A phenylalanine ends the chain of the DUF5615 domain-containing protein from the Bacteroidota/Chlorobiota group. It closes a strand that, with the neighboring helices, forms the site for a 74-residue minibinder. All structures and effects on binding described here are computed, and none has been measured.

Target sequence: MKILFDANLSYRLVKKLAEIYPECLHVNRTGLPIPAIDRDIWDWGEKNDCIIVTNDEDFLNLSIQLGAPPKVVLLQIGNQSTTQIARILTERFEDIKALYLAEDYHVLEIF

Starting binder: QGVTVLTRLDKDGIVTEIINKNGNPARIEASSLEEFEEKLSKLIGSLITEEDFEKIYRRFEKVFEILDEVRRRQ

Here is the predicted structure of the unmutated complex.
């Protein structure tokens, strides 16, 4: 299960989550231009079999318009520290795994 | 208190699974915002709080706005 963190999330999440998400990657490490446009992040995630983790509703709009893949984890948790986001993603591992395995769900929203 | 929402969208509507912190799920199928709101409101007090309802409703107001736009362009 490969996780791709959007540019709005801290690159420090990769190190914090490496044990539970050993294949996680930040968009700034993809080779895409910095800043990457949302559609290029989307296409990269599709080609590399990633779940996109983001707080940006633009990725929900892309999911509605284009469908999965890629699947999206959308964080609707307000302003949270990187440590708190890492804890949430750790606590929600089974929910993210359920999204990964689901045939009939494309988006997981975390409130 | 985290609420989990899994969603699939197509031209006919949405299929949503809402799971509260305790892992209790409810499934909503709706073809319009009005149908979604009606079904969601019945979960207040049992699965979700009034605060959860307001957050989910505002999100799905936007979701149905986009879905309705996609339907009109098709």

The binder's first strand pairs with the target's backbone from His106 to Phe111, while its second helix lies across target Phe111, Glu57, Asn61 and Ile64.

The first step combines V15L and I56G, and the design ranks far worse than the start. Val15, in the binder's second strand, originally rests on target Tyr105, and Ile56, in its second helix, on target Phe111. The variant cannot be placed reliably, so its contacts are unknown. Glycine may cost both packing and helix stability, but neither mutation is tested alone.

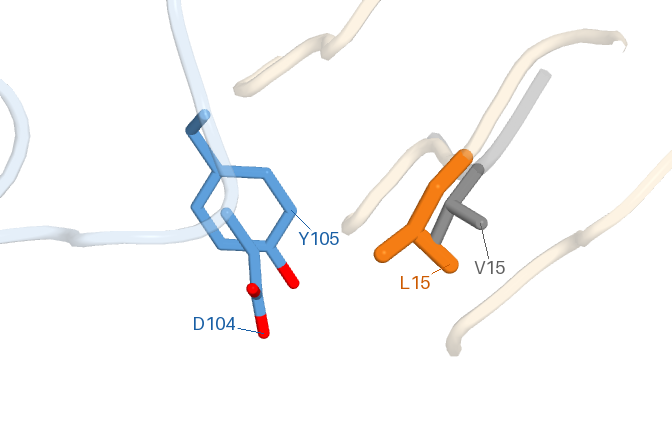
V15L near target Asp104 and Tyr105, with the old side chain gray, the new one orange and target residues blue. Only one of the repeated predictions is pictured each time, with dashes for its possible hydrogen bonds; only those that persist from model to model count as bonds in the text.

L6Q, in the first strand, leaves predicted binding about the same. Leucine touches target Leu99, Tyr105 and Leu108, and glutamine retains the latter two, perhaps through the nonpolar part of its side chain. The starting design stays.

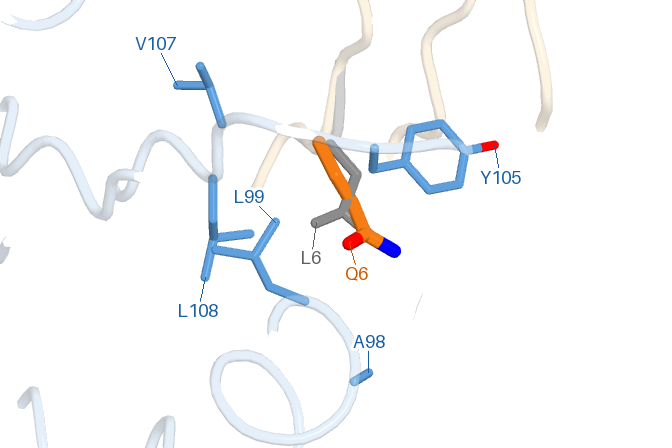
L6Q among target Leu99, Tyr105 and Leu108.

G2L is predicted to improve binding. This position at the head of the strand keeps its backbone hydrogen bond to target Arg92 and gains a side chain that lies against target Phe111. Covering that aromatic ring plausibly explains the gain, and G2L is carried forward.

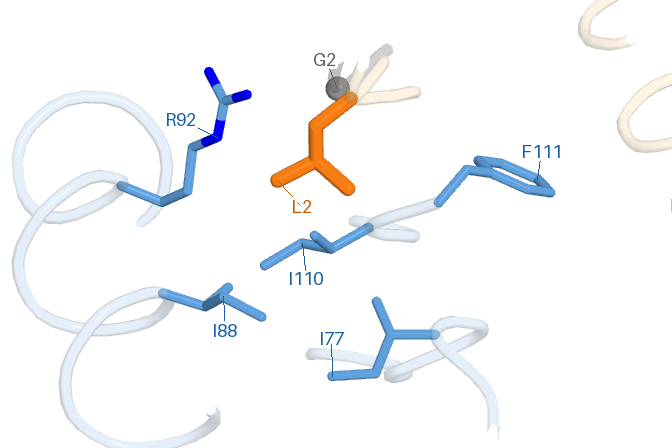
G2L beside target Arg92, Ile110 and Phe111.

With V3R added, the design is predicted to bind more tightly. Valine pairs with the backbone of target Phe111, whereas arginine lies along target Arg92, Asp95 and Leu108 and forms a salt bridge with Asp95. That bridge, along with new contacts from binder Gln1, may outweigh the nearby positive charge of target Arg92. V3R is kept.

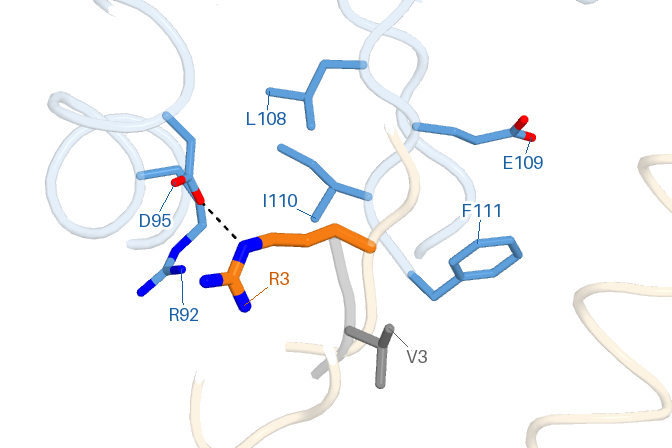
V3R near target Arg92, Asp95 and Leu108.

I66V, in the second helix, is expected to give a much weaker binder than the best design so far. Valine still meets target Asn61 and Ile64 and adds Gln65, but the binder shifts and its Gln1 loses contact with target Ile88, Glu91 and Arg92. The cost may lie in this rearrangement, and isoleucine stays.

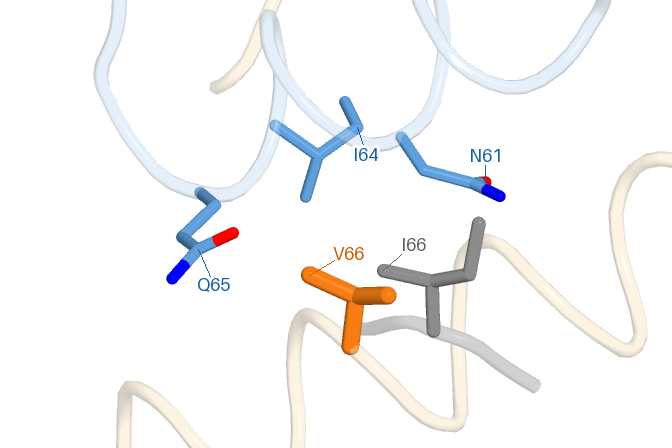
I66V facing target Asn61, Ile64 and Gln65.

The next step, T4V, ranks far worse. Threonine here pairs with the backbone of target Glu109, while valine instead sits against target Asp95 and Leu108, and binder Gln1 again loses contacts. The two side chains are similar in size, so the threonine hydroxyl may help position the strand.

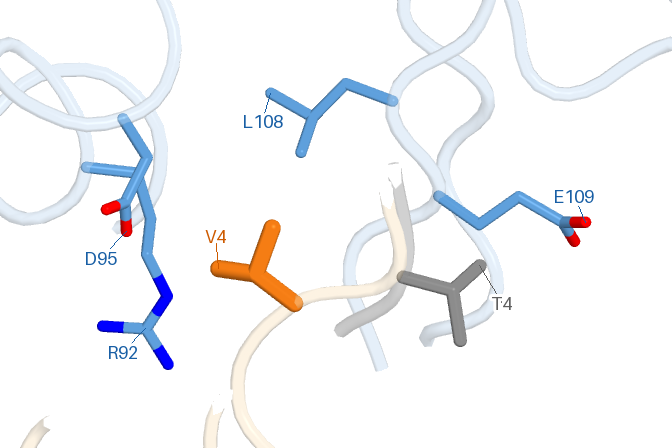
T4V near target Asp95, Leu108 and Glu109, with the old binder laid onto the new pose.

Together, V15T and K55R are predicted to improve binding. Binder Val15 has no lasting target contact by now, and threonine only grazes target Tyr105. In the helix, arginine keeps lysine's contact with target Phe111 and adds a hydrogen bond to the backbone of target Gln76. That bond could contribute, though the two effects cannot be separated. Both mutations join the best design so far.

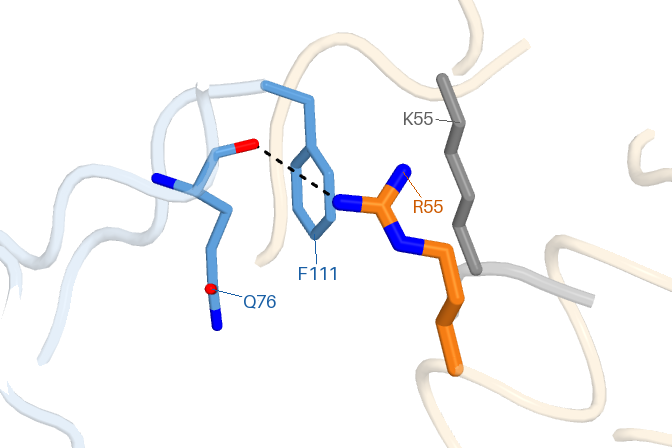
K55R beside target Gln76 and Phe111.

K62D is predicted to impair binding and is set aside. This helix lysine only brushes target Asn61, and aspartate finds no steady partner, so direct contacts explain little. Aspartate's poorer fit to a helix may play a part.

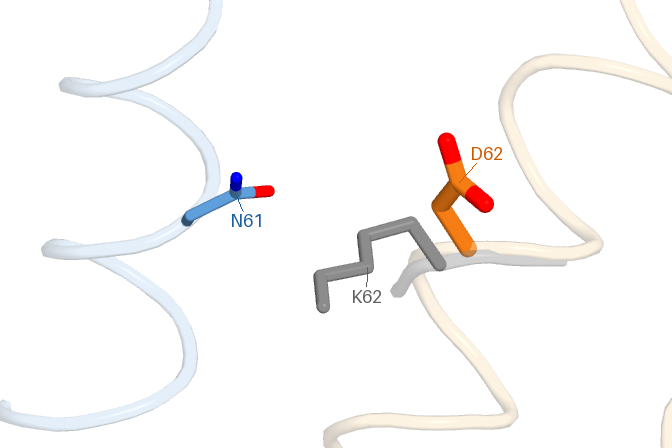
K62D near target Asn61.

With R8L, the design is predicted to bind much more weakly. Arginine, near the end of the first strand, lies against target Asp104 and Tyr105 and forms a salt bridge with Asp104. Leucine scarcely reaches that aspartate, so the lost charge pairing and packing probably account for the drop. Arginine stays.

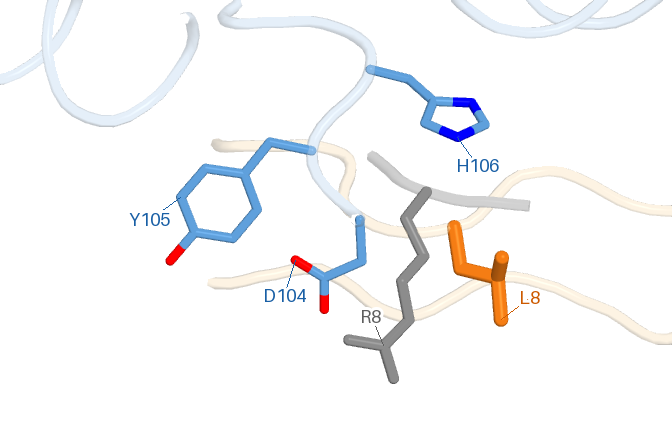
R8L beside target Asp104, Tyr105 and His106.

R55W ranks worse than the best design so far. Tryptophan touches target Gln76 and Phe111 but lacks arginine's hydrogen bond to the Gln76 backbone. Added aromatic surface seems a poor substitute for a flexible hydrogen bond donor.

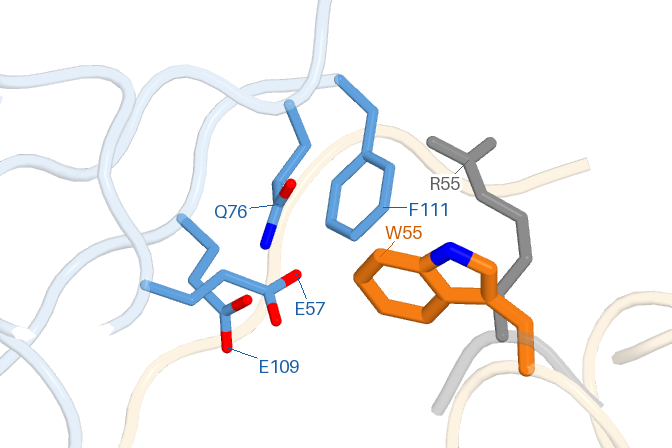
R55W near target Gln76 and Phe111.

R58F makes no appreciable difference to predicted binding and is not adopted. The helix arginine forms a salt bridge with target Glu57, while phenylalanine makes no persistent contact. This bridge appears dispensable, as solvent-exposed ones often are.

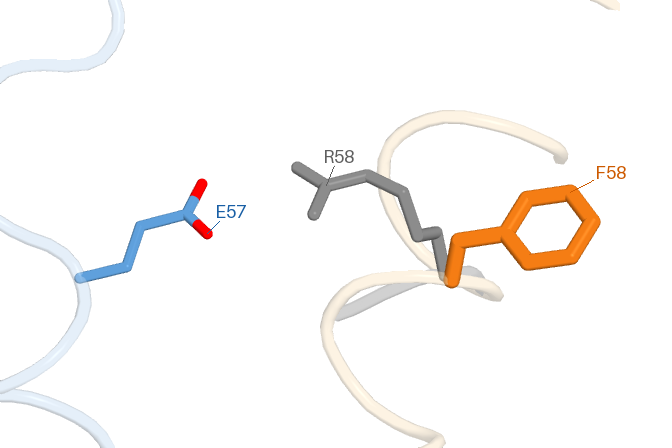
R58F near target Glu57.

Pairing R3V with R59K is predicted to impair binding greatly. Valine touches target Arg92, Leu108 and Ile110, but gives up the salt bridge to Asp95 and the backbone pairing with Phe111 that binder Arg3 makes at this stage. Lysine preserves the helix's bridge to target Glu109 and adds one to Glu57. The contacts suggest that the strand suffers more, although this step does not isolate it. Both arginines stay.

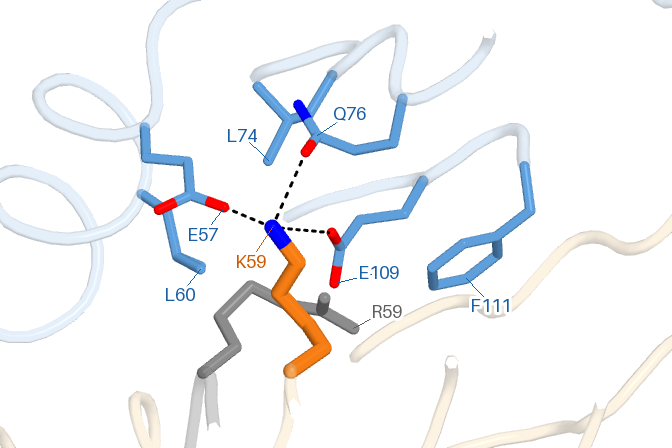
R59K among target Glu57, Leu60, Gln76 and Glu109.

K62H is expected to give a weaker binder. Histidine hydrogen bonds to target Asn61, which lysine hardly reaches, yet binder Leu9 loses its contact with target His106, as it does with K62D. The same contact is lost without penalty in R58F, so the cause remains unclear. Lysine is retained.

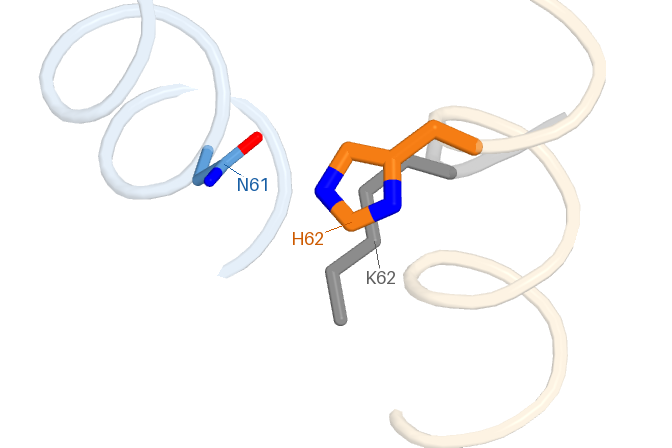
K62H beside target Asn61.

L6Y is predicted to bind more tightly. Leucine rests on target Tyr105 and Leu108, whereas tyrosine lies against Val107 and pairs with the backbone of His106 and Val107. The binder shifts, and its Leu2 takes over from Arg3 in pairing with target Phe111. The gain may therefore come from a changed strand register more than from the ring itself. L6Y is carried forward.

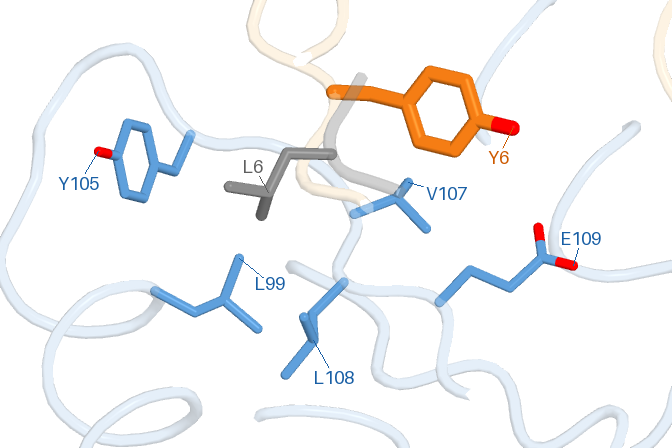
L6Y near target Tyr105, Val107 and Leu108.

T7S ranks worse and is dropped. Threonine touches target Asp104 and Tyr105, but serine takes up backbone pairing with His106 and Val107, and binder Arg3 again replaces Leu2 opposite target Phe111. Removing a methyl group seems to let the strand slip back to its earlier register.

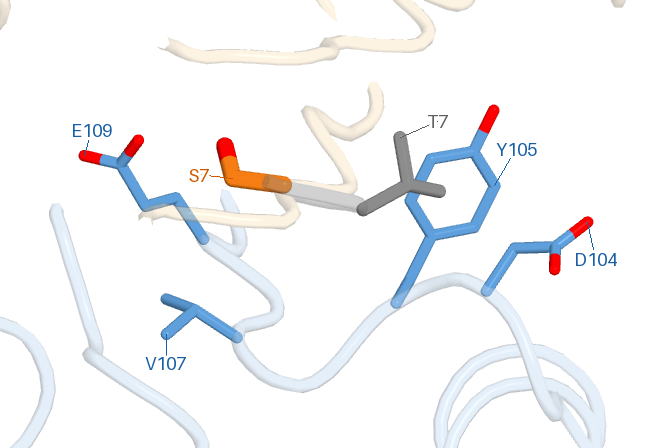
T7S beside target Asp104, Tyr105 and Val107.

Combining T7S with R8M is expected to give a far weaker binder than the best design so far. Serine again trades threonine's packing for backbone pairing, and binder Leu2 loses its hydrogen bond with target Phe111. Methionine touches target Asp104 and His106, where binder Arg8 no longer has a steady contact. That added packing apparently cannot make up for the rearranged strand.

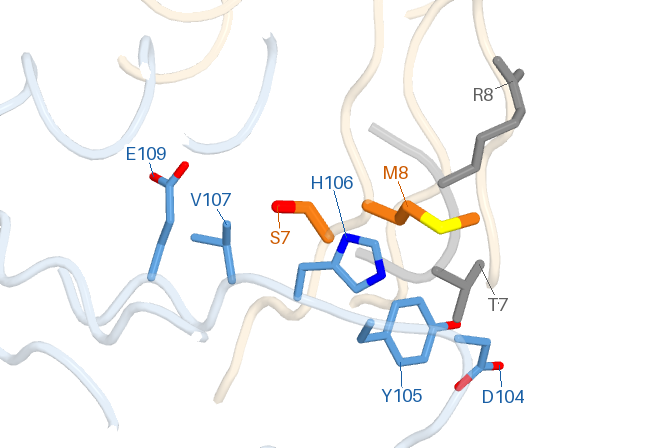
T7S and R8M near target Asp104, His106 and Val107, with the old binder laid onto the new pose.

T4V together with I66V is predicted to impair binding. Binder position 4 exchanges backbone pairing with target Glu109 and contact with Phe111 for packing against Asp95, Leu108 and Ile110. Binder position 66 moves from target Glu57 and Asn61 to Ile64. Each mutation also ranks far worse alone in an earlier design, so both may contribute, and neither is kept.

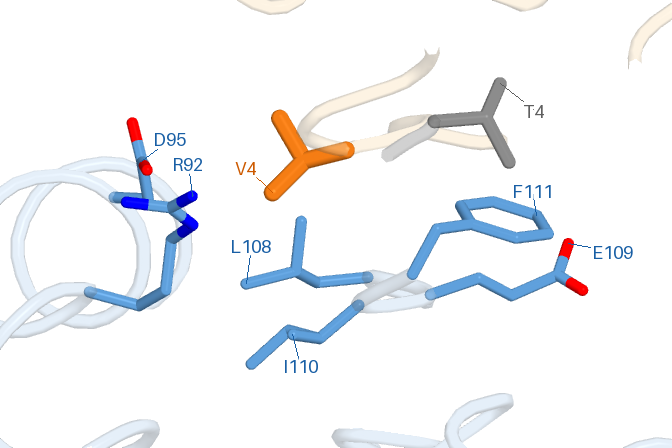
T4V near target Asp95, Leu108, Glu109 and Phe111.

The best design overall is the one reached with L6Y. It carries G2L, V3R, L6Y, V15T and K55R, ranks far better than the start and has a confidently predicted interface.

Final binder: QLRTVYTRLDKDGITTEIINKNGNPARIEASSLEEFEEKLSKLIGSLITEEDFERIYRRFEKVFEILDEVRRRQ

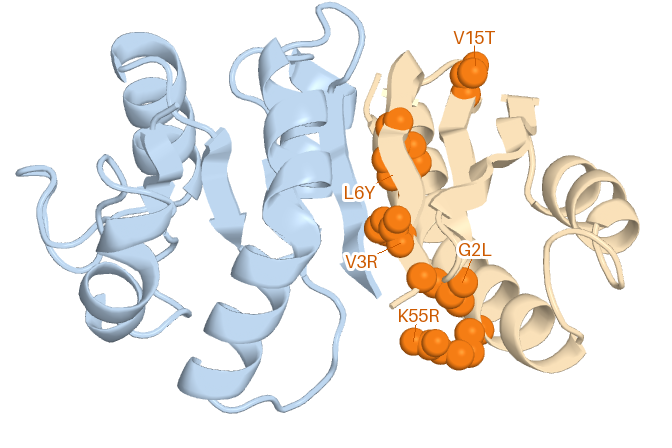
The final complex, with the target pale blue, the binder pale orange and side chains that differ from the start as orange spheres.

The predictions favor a binder strand whose positions 2, 4 and 6 pair with the backbone of target Phe111, Glu109 and His106 to Val107. Along it they prefer leucine at 2 to cover target Phe111, arginine at 3 to reach target Asp95, tyrosine at 6 against target Val107, and threonines at 4 and 7. On the helix, the favored design offers a hydrogen bond from Arg55 to the target backbone, a positive Arg59 between target Glu57 and Glu109, and nonpolar packing from Ile56, Val63, Ile66 and Val70.

The predictions argue against valine at binder positions 4 or 66, serine at 7, leucine in place of Arg8, tryptophan at 55, and aspartate or histidine at 62. Several of these changes add a local contact while disturbing the strand, so each new contact is best judged together with its effect on the backbone pairing.